Designing a nanobody against a bacterial thioredoxin-like protein

The nanobody covers a short helix and the neighbouring loops of a bacterial thioredoxin-like fold domain-containing protein, a surface of mostly nonpolar side chains with some polar ones among them. All structures and binding effects described here are computed, and none is measured.

Target sequence: MKIEVLGPGCKRCDQLYDNVKSAILGDEGATGIHLEKINDIHYFAKMGVFMTPGLIINGKTVSAGKVLSVEEIKAKIKENL

Starting nanobody: QVQLQESGGGLVQAGGSLRLSCAASGRLSSDYNMGWFRQAPGTEREFVAAIRVSDGSTYYADSVKGRFTISIDKAKNTVYLQMNSLKPEDTAVYYCAAAERYSPYRQVTYWGQGTQVTVSS

This is the structural model for those sequences.
């Protein structure tokens, strides 16, 4: 599973990234999850992310413009297994 | 300090066509993207199409590929959405958006007021 956090490195983007790390760590057997930060405005356009931060799971945009909670991220991960 | 003004919405029969326009005024950086989003009542705003202004690369939501075409007239700072083979499911308020890197660590997004597109069966 590949998870990408899209953003220019703002505080909200960092908070989303930390929340993703917490969701992965709190979910047992989170081996094989690749987590990246991406700071490329052209990739944002390709993924339809005009409001950062964005959250991409396995090439699908699952959120934009929101700092999702740890619980919301866990739900998004389960939906994309 | 960027204003976006949409036009071209209206009522059209299924199978018909409309062309939306979005004129950008104010100062934009050289590195920005423009796009279209839409929102039907009771739904979340969804991505429709985007264009990278620097090189003209285009991107589309799967639901509109082959029917909609985004283009830009850089001299007029105007983005167009040509909508063909319209379906009742395309009924929504269509929003123009521009996204730019305001500083190395900040992206700013501007939104238009929206234009209604209604596709009757």

The target's helix presents I41, H42, F44, A45 and K46, and its loops present P8 to C10 and G48 to T52. Numbering runs sequentially along each chain and follows no antibody scheme. Each candidate mutates the reference, meaning the best nanobody so far, and is compared with it.

1. What does A99L do in CDR3, where the alanine rests against the target's F50? Result: The candidate is expected to be a stronger binder and becomes the reference. Leucine keeps F50 and reaches the target's I41, while the binder's Q107 gives up I41 and gains a hydrogen bond to the target's T52. The larger nonpolar side chain probably fills space that alanine leaves open.

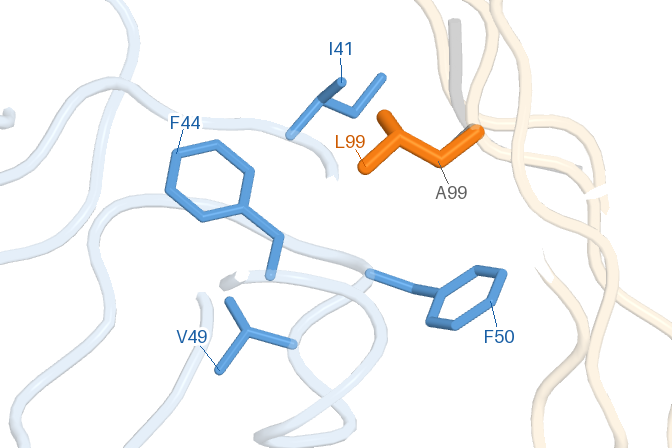
A99L beside I41, F44, V49 and F50, with the old side chain gray, the new one orange and the target's residues blue. Dashes in these pictures mark polar contacts in a single prediction; the text follows the consensus of the predictions, so the two can differ.

2. How does Y59M fare in CDR2, where the tyrosine lies against the target's K46? Result: A much weaker binder is expected, and the candidate is set aside. It cannot be placed reliably on the target. Flexible methionine may be a poor substitute for a broad ring lying along the lysine.

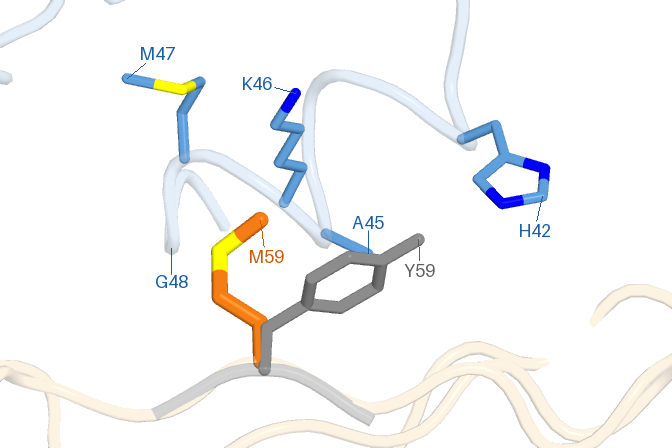
Y59M, overlaid on the reference pose, near the target's A45, K46 and G48.

3. What follows from G35V in CDR1 with A97F in CDR3, where the glycine grazes the target's F50 and the alanine sits against it? Result: This pair is expected to make a far weaker binder and is dropped. No dependable binding arrangement emerges. Either larger side chain, or both, could crowd the space that receives F50.

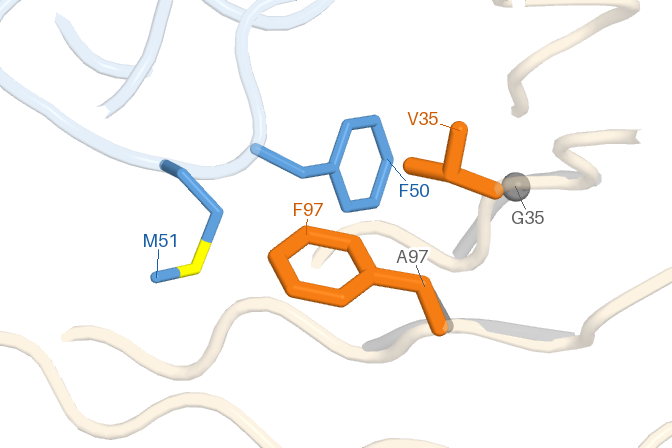
A97F and G35V, overlaid on the reference pose, beside the target's F50 and M51.

4. What about S57G in CDR2 with R101T in CDR3? The serine has no lasting target contact, while the arginine hydrogen-bonds to the target's N39 and touches I41. Result: The reference stays, as the candidate is expected to be a much weaker binder. Glycine also makes no lasting contact, threonine only brushes I41, and the binder's Q107 loses its bond to the target's T52. Lost contacts or a looser CDR2 could contribute, but the mutations are not tested separately.

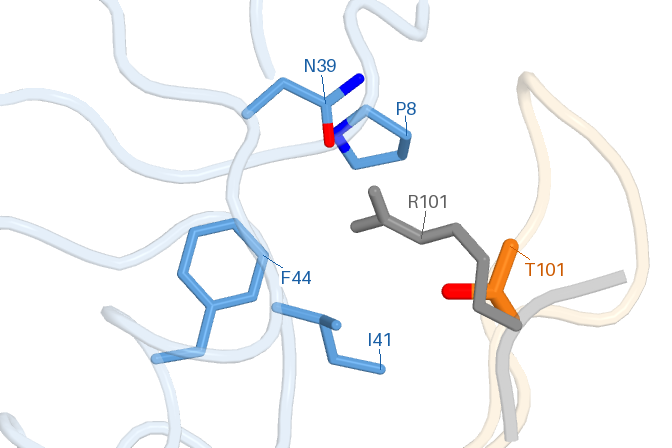
R101T near the target's P8, N39, I41 and F44.

5. How do R52I in CDR2 and Q107M in CDR3 work together? The arginine touches and hydrogen-bonds to the target's H42, and the glutamine touches its P8 and F44 and hydrogen-bonds to its T52. Result: A stronger binder is expected, and both mutations enter the reference. Isoleucine meets H42 and A45, while methionine keeps P8 and F44 and adds I41. Nonpolar coverage of the helix seems to outweigh the hydrogen bonds given up, including one from the binder's P104 backbone to the target's N39. Neither mutation can be credited alone.

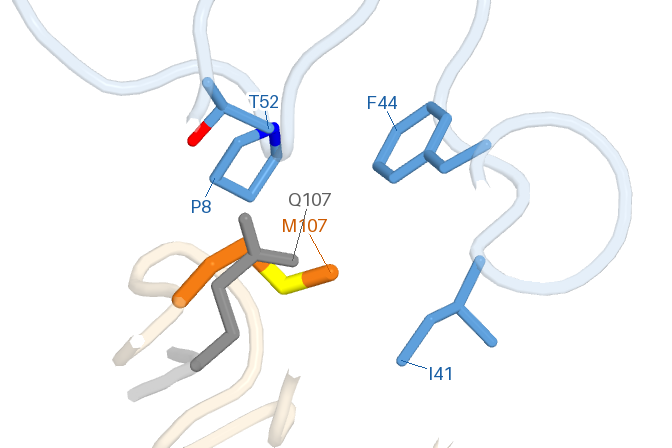
Q107M among the target's P8, I41, F44 and T52.

6. What happens with L99K and R101L in CDR3, where the leucine touches the target's F44 and F50 and the arginine hydrogen-bonds to its N39? Result: The candidate is expected to be a far weaker binder and is not kept. Lysine touches I41 and F50 and bonds to the F50 backbone, while the new leucine meets I41 without the N39 bond. Burying a charge among nonpolar residues may cost more than the new hydrogen bond returns, though R101L could share the blame.

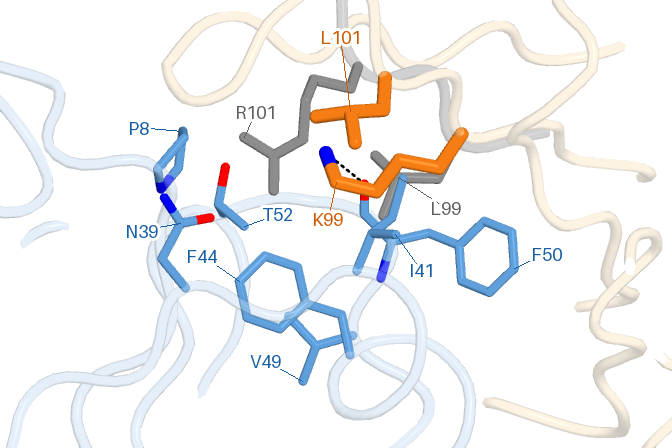
L99K and R101L near the target's N39, I41, F44 and F50.

7. What is the effect of R101K with T109I in CDR3? The arginine bonds to the target's N39, and the threonine bonds to its F50 backbone and touches M51. Result: The expectation is a much weaker binder, so the reference stands. The complex has no trustworthy predicted arrangement. Lysine preserves the charge, but isoleucine lacks threonine's hydroxyl, making the backbone bond a plausible loss.

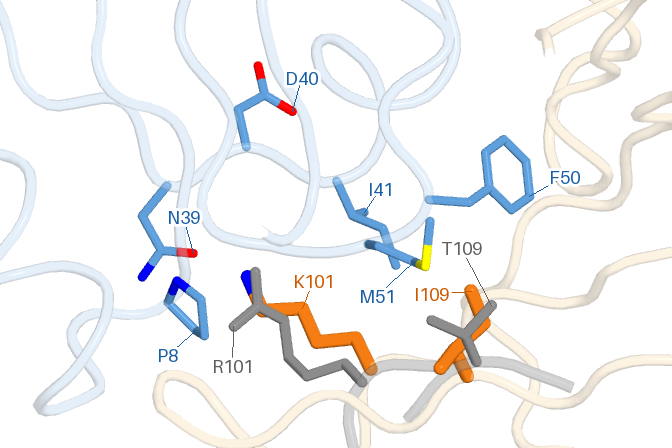
R101K and T109I with the target's N39, I41, F50 and M51.

8. How does CDR3 take L99V with R106L, where the leucine touches the target's F44 and F50 and the arginine only skims its P8? Result: This candidate is expected to be a weaker binder and goes no further. Valine touches I41 and F50 but not F44, and L106 still just skims P8. The binder's N33 loses the target's F50, while its E44 gains a salt bridge to the target's K66. Valine may fill the space less well than leucine, although its effect is not isolated.

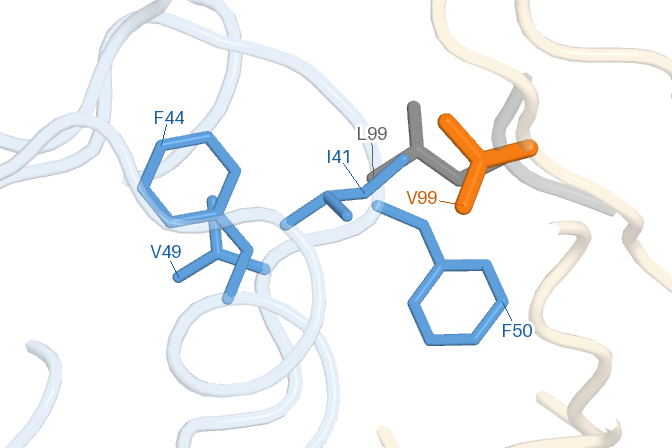
L99V beside the target's I41, F44, V49 and F50.

9. What comes of N33F in CDR1 with L99F in CDR3? The asparagine bonds to the target's I41 backbone and touches A45 and F50, and the leucine touches F44 and F50. Result: A weaker binder is expected, and the reference is unchanged. Both rings make broad contact, F33 with the target's I41, F44, A45 and F50, and F99 with its F44 and V49 to T52. The contacts do not explain the outcome, though the rings may crowd each other.

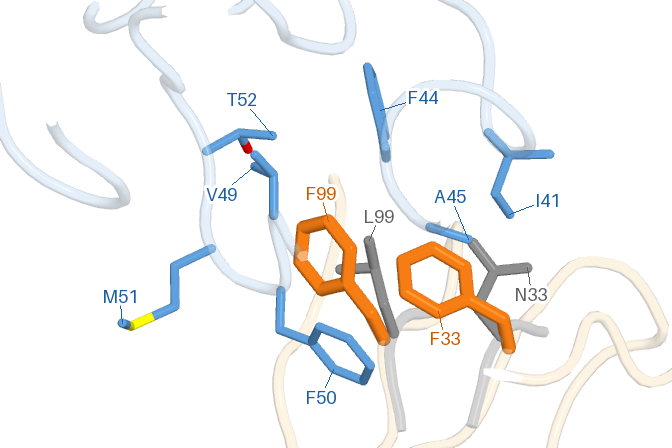
L99F and N33F around the target's I41, F44, A45, F50 and M51.

10. What do G35R in CDR1 and R101P in CDR3 do, replacing a glycine that grazes the target's F50 and an arginine bonded to its N39? Result: Together they are expected to give a far weaker binder and are discarded. Where this candidate sits is uncertain. Arginine may bring too much bulk and charge next to F50, and proline may distort CDR3.

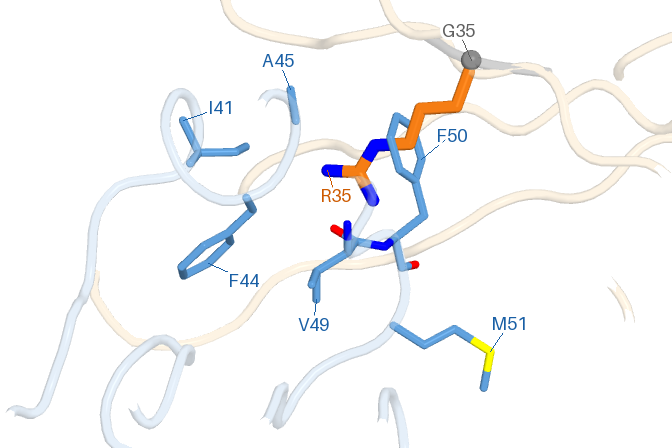
G35R, overlaid on the reference pose, near the target's F44, V49, F50 and M51.

11. How about L99P with R106T in CDR3, where the leucine meets the target's F44 and F50 and the arginine lightly touches its P8? Result: The reference holds, since this is expected to be a weaker binder. Proline keeps only F50, and threonine stays at the fringe of P8. The binder's D31 and N33 gain hydrogen bonds to the target's H42, apparently without compensating. Proline's short reach or rigid backbone may matter, though R106T could too.

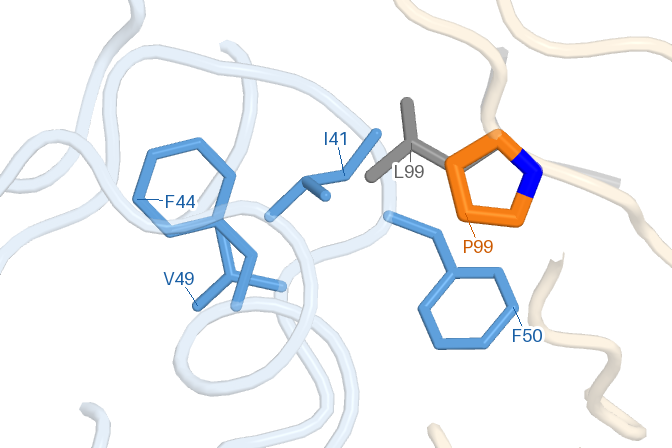
L99P beside the target's I41, F44, V49 and F50.

12. What results from N33Y with G35D in CDR1? The asparagine bonds to the target's I41 backbone and touches A45 and F50, while the glycine is just within reach of F50. Result: The candidate is expected to be a much weaker binder and is left behind. Its position on the target is unresolved. A large ring and a charged group both seem hard to accommodate beside F50.

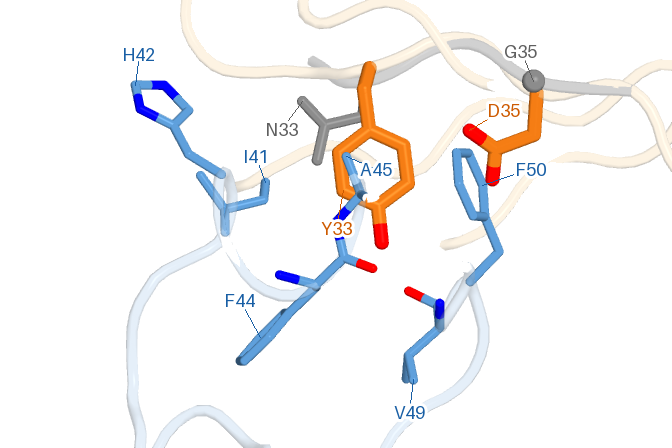
N33Y and G35D, overlaid on the reference pose, near the target's I41, A45 and F50.

13. What does Y59N change in CDR2, where the tyrosine now covers the target's A45 and K46? Result: It is expected to yield a weaker binder, so tyrosine stays. Asparagine bonds to the K46 backbone but loses the ring's contacts, and the binder's N33, L99 and T109 lose the target's F50, F44 and M51, respectively. Taken with Y59M, this suggests that the ring helps seat the nanobody, and that a hydrogen bond only partly substitutes.

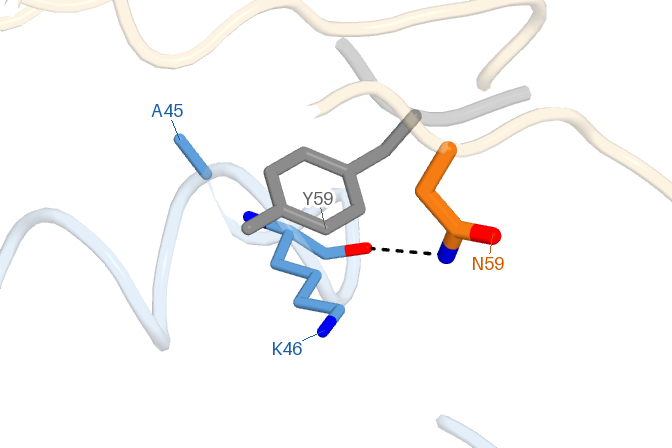
Y59N next to the target's A45 and K46.

14. How does T109R fare in CDR3, where the threonine bonds to the target's F50 backbone and touches M51? Result: A far weaker binder is expected, and threonine is retained. No reliable complex is predicted. Like isoleucine earlier, arginine removes the small hydroxyl-bearing side chain that probably suits this close approach to the backbone.

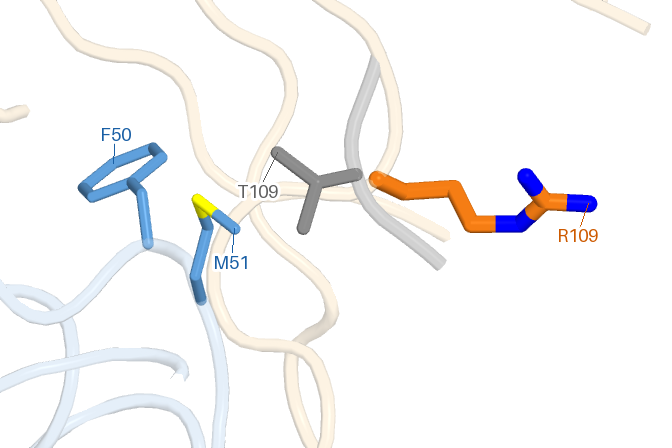
T109R, overlaid on the reference pose, beside the target's F50 and M51.

15. What happens with A50K in CDR2, where the binder's alanine nestles against the target's A45 and F50? Result: This candidate is expected to be a much weaker binder and is not adopted. It finds no well-defined place on the target. A long, charged side chain probably cannot fit this snug nonpolar spot.

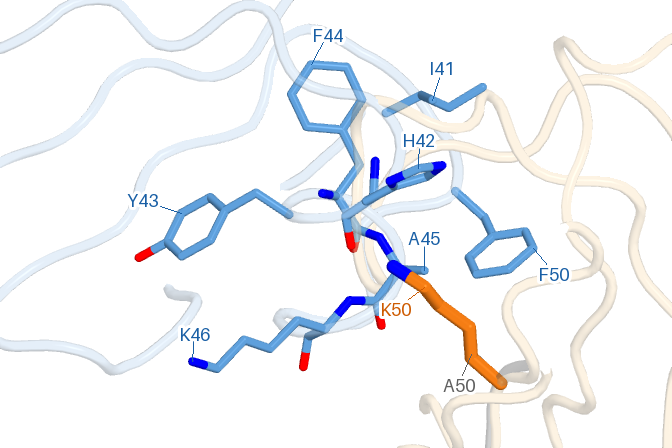
A50K, overlaid on the reference pose, near the target's A45, K46 and F50.

16. What follows from N33T in CDR1 with R101Q in CDR3? The asparagine bonds to the target's I41 backbone and touches A45 and F50, and the arginine bonds to N39. Result: The pair is expected to make a stronger binder and joins the reference. Threonine keeps only F50, and glutamine just brushes the target's P8. In CDR2, I52 gains the target's I41, Y59 reaches H42 and D55 hydrogen-bonds to H42, while in CDR3, L99 loses F44 and M107 loses I41. CDR2 may settle closer to the helix, but which mutation is responsible is unknown.

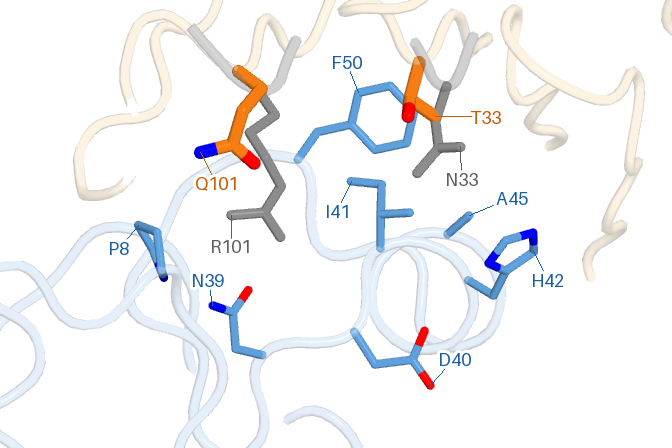
N33T and R101Q near the target's P8, N39, I41, A45 and F50.

17. What do G35S in CDR1 and A97I in CDR3 do, at a glycine and an alanine bordering the target's F50? Result: The expectation is a far weaker binder, and the reference remains. No convincing placement is found. As with G35V and A97F, added bulk probably intrudes on the room F50 needs.

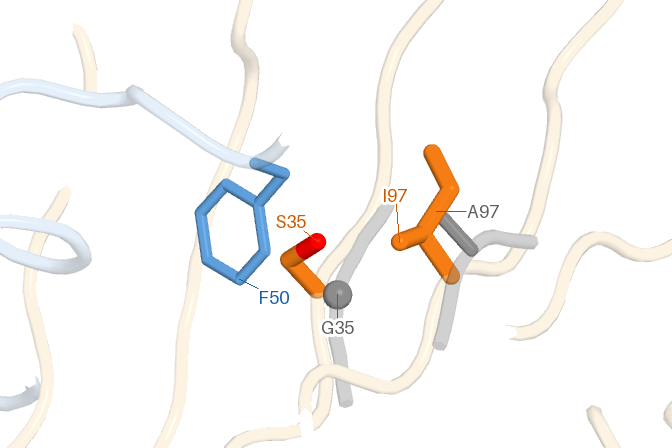
A97I and G35S, overlaid on the reference pose, beside the target's F50.

The best design overall is candidate 16, which carries N33T, R52I, A99L, R101Q and Q107M. It is expected to be a much stronger binder than the starting nanobody, and its interface is predicted with confidence.

Final nanobody: QVQLQESGGGLVQAGGSLRLSCAASGRLSSDYTMGWFRQAPGTEREFVAAIIVSDGSTYYADSVKGRFTISIDKAKNTVYLQMNSLKPEDTAVYYCAALEQYSPYRMVTYWGQGTQVTVSS

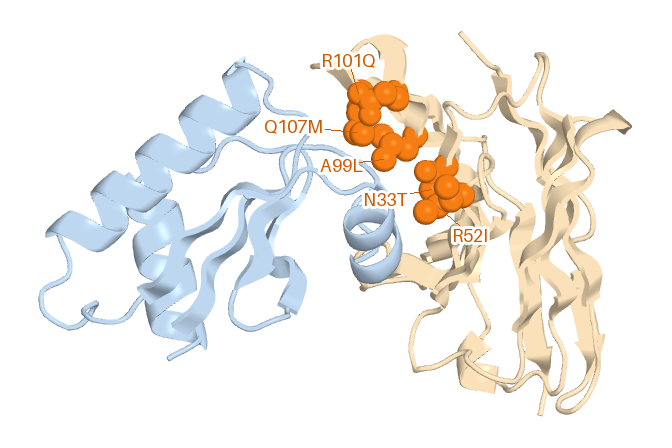
The final complex, with the target pale blue, the binder pale orange and the side chains that differ from the start as orange spheres.

The predictions favor a snug, uncharged pocket for the target's F50, lined by the binder's T33, F37, A50, A97 and L99. Leucine is the best tested filler at 99, while small residues appear to suit 35, 50 and 97, although 35 and 97 are only changed alongside other mutations. Next to this pocket, the favored T109 bonds to the F50 backbone and joins the binder's W111 against the target's M51.

Along the target's helix, the predictions favor nonpolar cover from the binder's I52 over I41, H42 and A45, its M107 over F44 and nearby P8, and its Y59 ring over H42, A45 and K46, with D55 supplying a hydrogen bond to H42. The bond from position 101 to the target's N39 appears dispensable, since the best design does without it. The changes to avoid, by these predictions, are charge or excess bulk around the target's F50 and loss of the binder's tyrosine at 59 or threonine at 109.